Side-chain changes in a minibinder directed at a WYL domain-containing protein

A tryptophan, flanked by a phenylalanine and a leucine, marked the site addressed on the target, a WYL domain-containing protein from Enterobacteriaceae. The site also included a tyrosine, several arginines and a proline-bearing loop. Nothing was measured experimentally; all structures and binding effects were predicted by computation.

Target sequence: MHDYLDTEDDAWFSLTKMEVTVEVLPAIARYFERRNIFPQQKIIEKAKDGTLTLTTKVAHREQLFSTLRFWLPNVRIISPTAEAKIFLTQLEQCMHLLTQENNAIADNVSQGNA

Starting sequence of the 82-residue minibinder: SELEEELYQEMLEVLEEAAESASEEMKKRLEDILEYGADKIESWVEQGEDQGETAEEIVAEFKGFVEAAIESNEEWLKIILN

Modelled complex:
Amino acid sequence: MHDYLDTEDDAWFSLTKMEVTVEVLPAIARYFERRNIFPQQKIIEKAKDGTLTLTTKVAHREQLFSTLRFWLPNVRIISPTAEAKIFLTQLEQCMHLLTQENNAIADNVSQGNA
Amino acid sequence: SELEEELYQEMLEVLEEAAESASEEMKKRLEDILEYGADKIESWVEQGEDQGETAEEIVAEFKGFVEAAIESNEEWLKIILN
């Protein structure tokens, strides 16, 4: 029997919270074991090779996505699949912009040479 | 705090060393790592102290955390430019 009746008065804010399951590869896993890096992080499994499976709860997906981007390619979203797809679409958009000269952006965008 | 300042200085040293041989694209990512790491310092120290870590342990683990972020970004940059 679920006890959500007490939390449903908080539902106005909890409707925006989502639980995301993330895989963290061994190269960076120890830091996630020692610190809560993702919001409301909970480690649910550690594989023999050191790969972590953890959950996080976020009110806004960009809160999670900004952190995931710093750890690529050593993290990925396992579930929900819809969130994994949104994240990949954002990454594809960024890669498209990085690999394409845009007519709306002059090729004379200055980068400091020093 | 003094410890937070030490974490910041250690991060700068690590990032400056990485920048010496970095491509222009990687230098942009090192700037992003600086901002990300700076945002994490207060929480990092508080969590370390709550776990009973010494100041030395807190600094060393944070330095490793920054180094891991650098390595991840170097790896990711190879993937997206390939």

The binder engaged the target mainly through its second and third helices. Each step mutated the binder, beginning from the best design so far, and mutations were carried forward only where stated.

1. Lysine 40 to methionine, with glutamate 61 to phenylalanine, outperformed the starting design in silico, and both were kept. In helix 2, Met40 rested against target Ile37, which lysine had only grazed. In helix 3, Phe61 gave up salt bridges to target Arg30 and Arg34 and lay against Tyr31, Arg34 and Arg35. Added nonpolar contact probably helped, although neither mutation was tested alone.

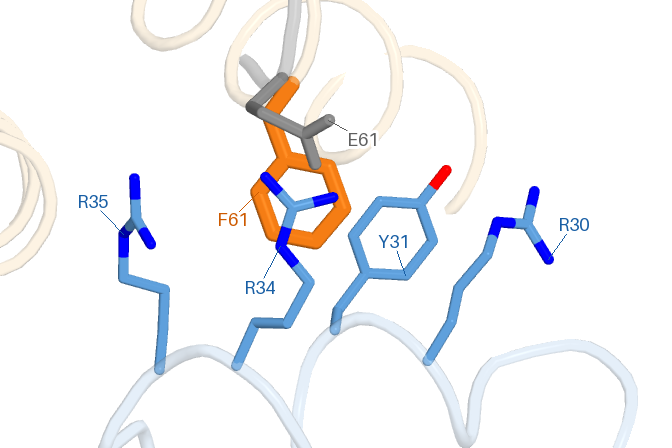
Glutamate 61 to phenylalanine, with the old side chain gray, the new one orange, and target Arg30, Tyr31, Arg34 and Arg35 blue. In every panel, a dashed line is a polar contact in that particular model; only those that persist from model to model count as bonds in the text.

2. Tyrosine 36 to phenylalanine and isoleucine 79 to serine together underperformed the best design so far. Lacking a hydroxyl, Phe36 in helix 2 lost the hydrogen bond to target Trp71, though it touched Ile37, Thr67 and Phe70. In helix 3, both position 79 and Trp76 lost contact with target Pro73. Either mutation could have been responsible.

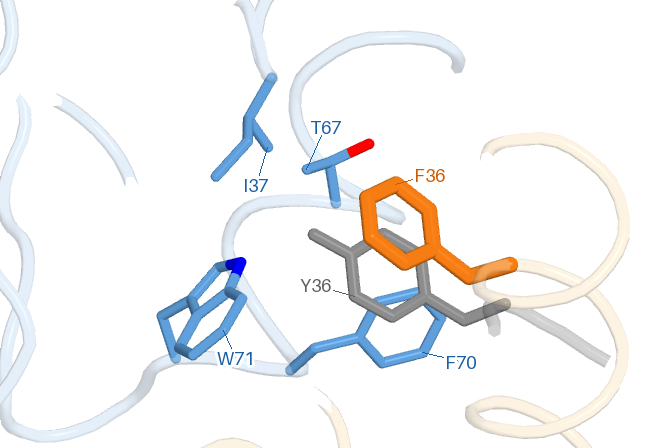
Tyrosine 36 to phenylalanine, beside target Ile37, Thr67, Phe70 and Trp71.

3. Alanine 69 to tyrosine, paired with tryptophan 76 to leucine, underperformed by a wide margin. Tyr69 in helix 3 reached target Phe70 and hydrogen-bonded to Trp71, but the smaller Leu76 no longer met target Met95. Binder Ser72 also stopped packing against target Trp71, and binder Gln51 lost its hydrogen bond to Arg35, suggesting a wider disturbance.

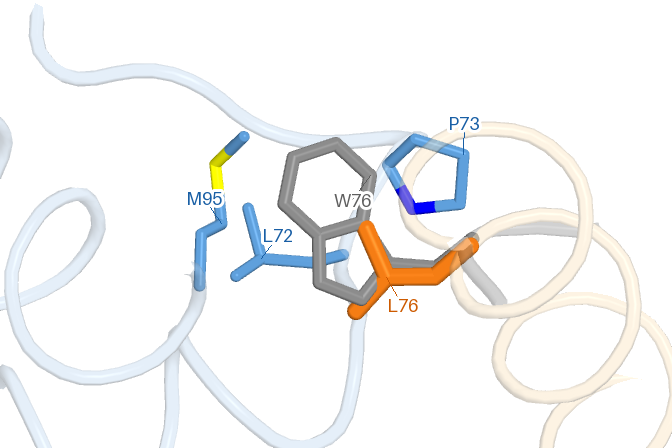
Tryptophan 76 to leucine, with target Leu72, Pro73 and Met95.

4. With methionine 40 to valine and serine 72 to valine, the design underperformed in silico. The shorter Val40 fell away from target Ile37. Val72 in helix 3 still touched target Trp71 but had no hydroxyl for the hydrogen bond to Asn74. Binder Glu75 and Ile79 also parted from target Pro73.

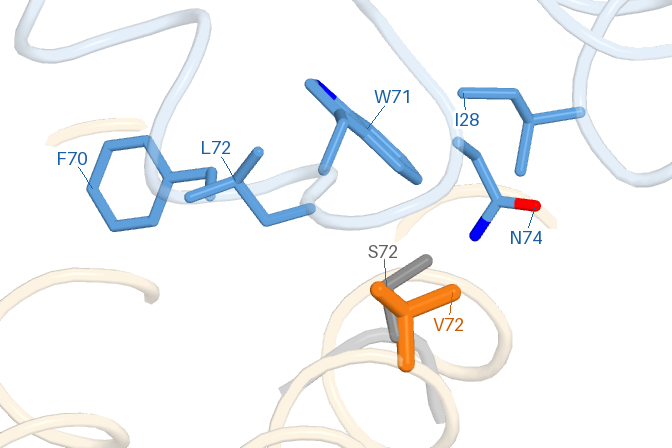
Serine 72 to valine, near target Trp71 and Asn74.

5. Phenylalanine 65 to leucine and glutamate 75 to asparagine, both in helix 3, underperformed severely. Leu65 retained target Tyr31 and Trp71 but exchanged Ile37 for Phe70, while Asn75 lost target Pro73. Binder Met40 also left Ile37. Uncovering that hydrophobic residue may have outweighed a new hydrogen bond between binder Tyr36 and target Thr67.

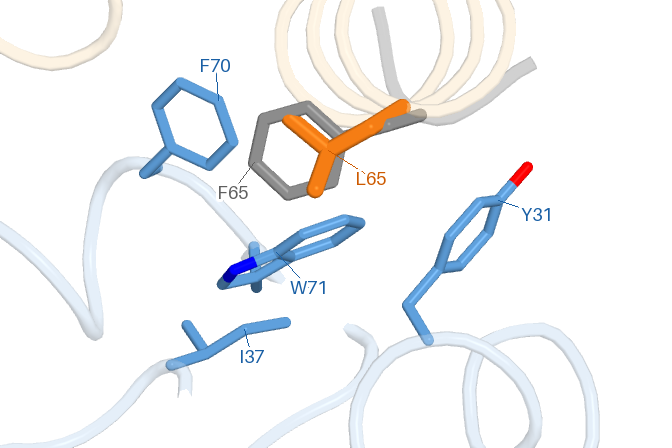
Phenylalanine 65 to leucine, among target Tyr31, Ile37, Phe70 and Trp71.

6. Methionine 40 to serine, with glutamine 47 to aspartate, greatly underperformed the best design so far. Ser40 did not reach target Ile37. Asp47 in helix 2 kept the hydrogen bond to the backbone of target Asn36 but no longer packed against that residue, and binder Gln51 lost its bond to Arg35. Shortening both side chains plausibly loosened the fit along this target loop.

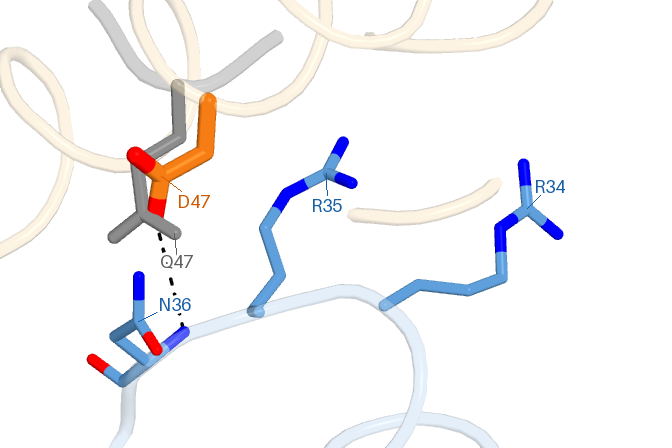
Glutamine 47 to aspartate, beside target Arg34, Arg35 and Asn36.

7. Alanine 68 to valine, alone, underperformed in silico. This helix 3 position kept its contacts with target Tyr31 and Trp71 and added Ile28. The contacts did not explain the result, although a β-branched side chain suits a helix less well than alanine and may have crowded the interface.

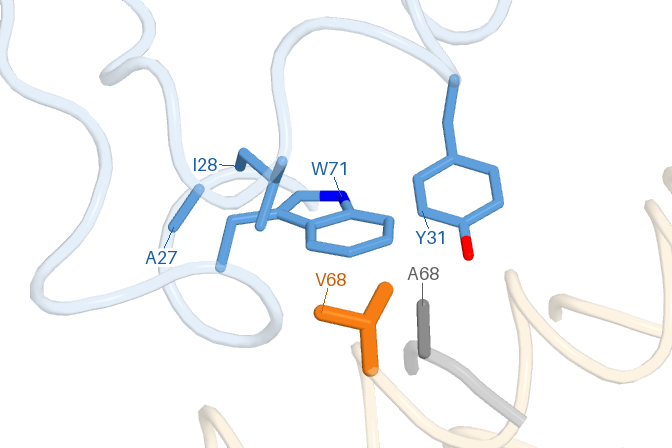
Alanine 68 to valine, with target Ala27, Ile28, Tyr31 and Trp71.

8. Changing asparagine 73 to aspartate caused marked underperformance. Asn73 in helix 3 had hydrogen-bonded to the backbone of target Phe70, whereas Asp73 merely brushed Arg69 and Phe70. Other binder contacts with target Arg35, Pro73 and Asn74 also disappeared. The amide probably donated a hydrogen bond to a backbone carbonyl, which a carboxylate cannot do.

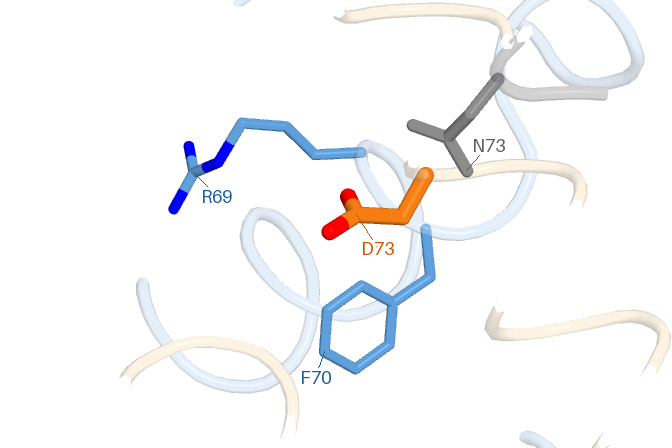
Asparagine 73 to aspartate, next to target Arg69 and Phe70.

9. Tryptophan 44 to phenylalanine, with lysine 63 to isoleucine, roughly matched the best design so far. Phe44 in helix 2 preserved both the packing and the backbone hydrogen bond with target Arg35, so a smaller ring apparently sufficed. Position 63 in helix 3 had no persistent contact with the target in either form.

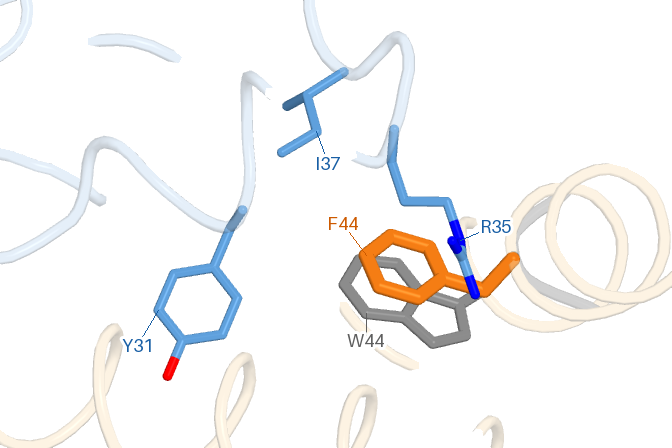
Tryptophan 44 to phenylalanine, near target Tyr31, Arg35 and Ile37.

10. Alanine 69 to leucine outperformed the best design so far in silico and was carried forward. Alanine had touched only target Trp71, whereas leucine also covered Phe70, probably filling space beside both rings. Tyrosine had reached the same pair in step 3, but its greater bulk or the accompanying mutation may have overridden any benefit.

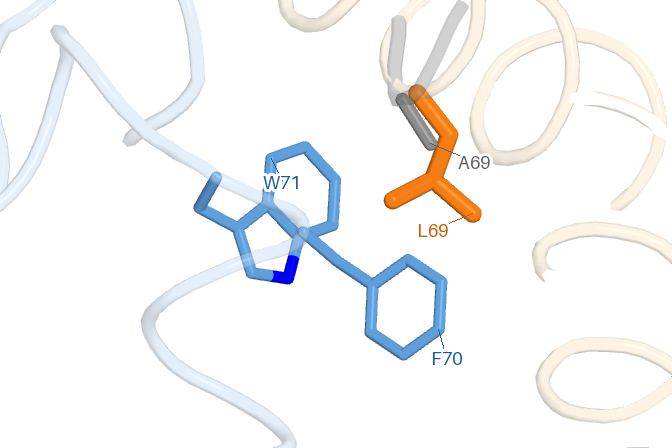
Alanine 69 to leucine, against target Phe70 and Trp71.

11. Glutamate 53 to glycine left predicted performance essentially unchanged. The mutation, in the loop between helices 2 and 3, removed salt bridges to target Arg34 and Arg35. These seemingly contributed little overall, as is common where water competes for charged groups.

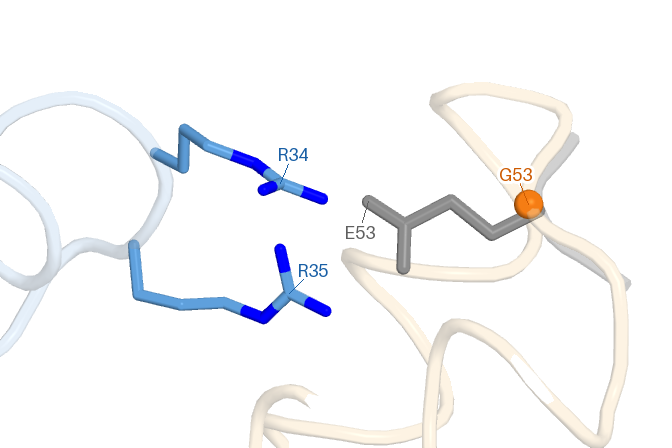
Glutamate 53 to glycine, with target Arg34 and Arg35.

12. Tyrosine 36 to valine and glutamate 53 to aspartate jointly underperformed. Val36 kept target Phe70 but lost Thr67 and the hydrogen bond to Trp71. Binder Ala68 also left Trp71, while binder Phe61 gained target Arg30. Because Asp53 retained the salt bridges, and even glycine had been tolerated there, position 36 was the likelier cause.

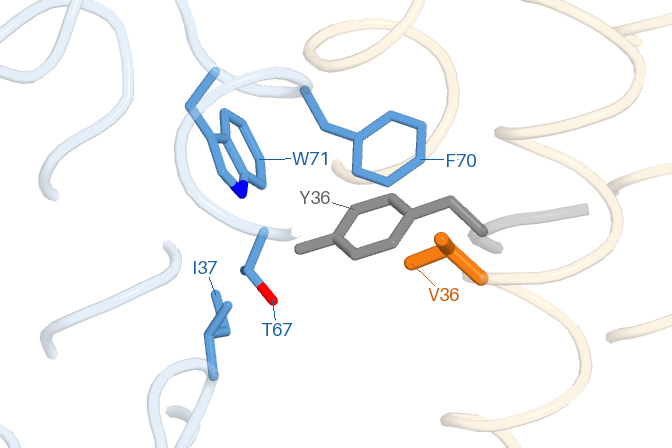
Tyrosine 36 to valine, beside target Ile37, Thr67, Phe70 and Trp71.

13. After phenylalanine 61 to leucine, the design performed about level with the best design so far. Leucine met the same target residues, Tyr31, Arg34 and Arg35, although binder Gln51 lost its hydrogen bond to Arg35. Nonpolar bulk therefore appeared sufficient here without an aromatic ring.

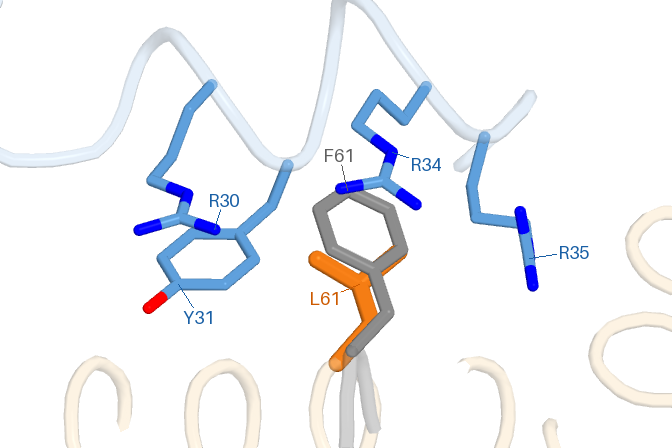
Phenylalanine 61 to leucine, among target Arg30, Tyr31, Arg34 and Arg35.

14. Serine 72 to asparagine, with tryptophan 76 to leucine, underperformed in silico. Asn72 kept serine's contacts and added hydrogen bonds to the backbone of target Phe70 and Leu72, and binder Arg29 reached Phe70. However, both Leu76 and Ile79 of the binder lost target Pro73, which may have cost more than the new bonds returned.

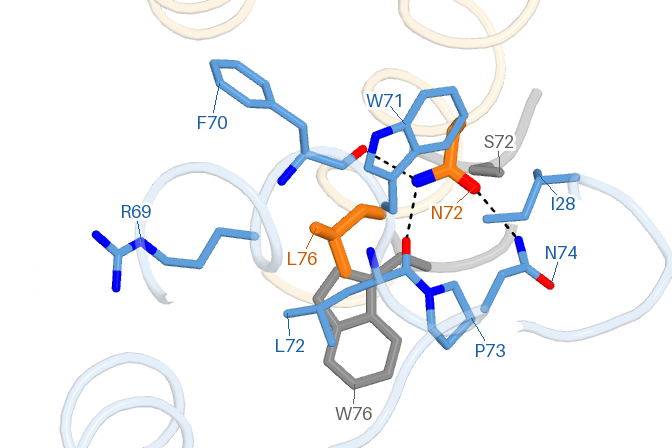
Serine 72 to asparagine and tryptophan 76 to leucine, along target Phe70, Trp71, Leu72, Pro73 and Asn74.

15. Combining glycine 64 to tyrosine with serine 72 to aspartate produced a design that underperformed heavily. Tyr64 in helix 3 kept the backbone hydrogen bond to target Tyr31 and added packing there. Asp72 still bonded to target Asn74 but lost Trp71. Either a charge near that ring or new bulk at position 64 could have been unfavorable.

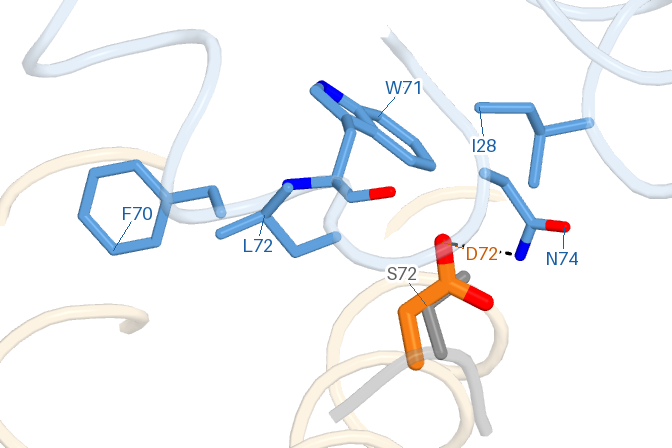
Serine 72 to aspartate, near target Trp71 and Asn74.

16. Tyrosine 36 to histidine, with glutamate 53 to asparagine, underperformed the best design so far. His36 touched only target Phe70, forfeiting Thr67 and Trp71. Asn53 replaced the salt bridges with a hydrogen bond to target Arg35, and binder Ser72 lost its bond to Asn74. Given the tolerance at position 53, removing the tyrosine probably mattered more.

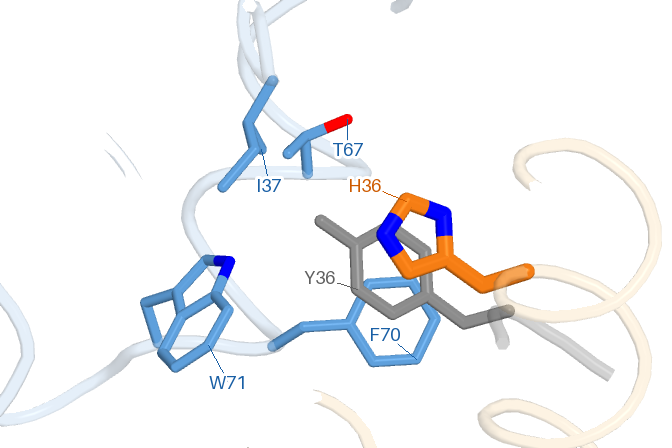
Tyrosine 36 to histidine, with target Ile37, Thr67, Phe70 and Trp71.

17. Aspartate 32 to isoleucine underperformed in silico. Both side chains lay against target Phe70 from helix 2, but with isoleucine, binder Tyr36, one turn away, lost its hydrogen bond to target Trp71. The penalty may thus have been indirect.

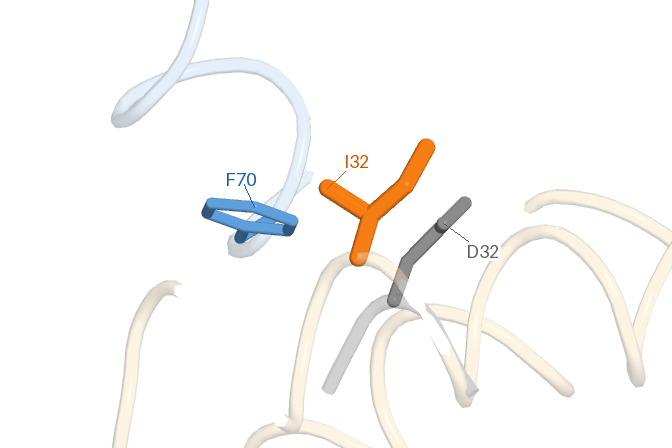
Aspartate 32 to isoleucine, against target Phe70.

The best design overall came from step 10 and carried lysine 40 to methionine, glutamate 61 to phenylalanine and alanine 69 to leucine. It far outperformed the starting design in silico, and its interface was predicted with confidence.

Final sequence: SELEEELYQEMLEVLEEAAESASEEMKKRLEDILEYGADMIESWVEQGEDQGETAEEIVAFFKGFVEALIESNEEWLKIILN

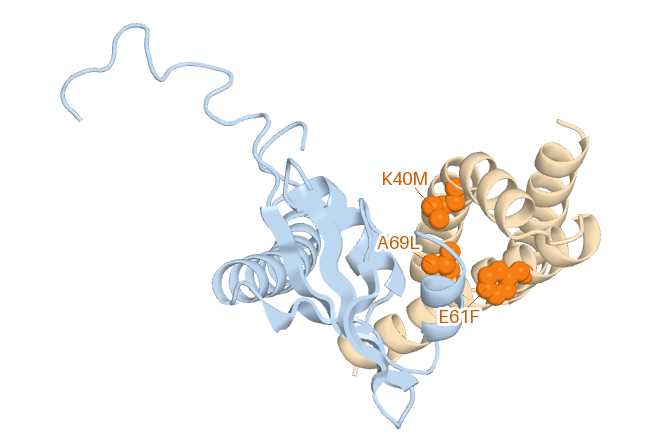
The final complex, with the target pale blue, the binder pale orange and the side chains that differ from the start as orange spheres.

The predictions favored nonpolar coverage of target Tyr31, Ile37, Phe70 and Trp71. On the binder, this meant leucine at 69, the only gain isolated to one mutation, with phenylalanine or leucine at 61, methionine at 40 and phenylalanine at 65. Designs also fared better when binder Glu75, Trp76 and Ile79 stayed against target Pro73. The preferred polar residues were Asn73 facing the backbone of target Phe70, Tyr36 bonding to target Trp71, and Ser72 bonding to target Asn74, although of these only Asn73 was varied alone. The salt bridges from binder position 53 appeared dispensable, and position 44 accepted a smaller ring. The predictions argued against aspartate at 73, valine at 68 and isoleucine at 32 and, less directly, against shorter side chains at 36, 40 and 76.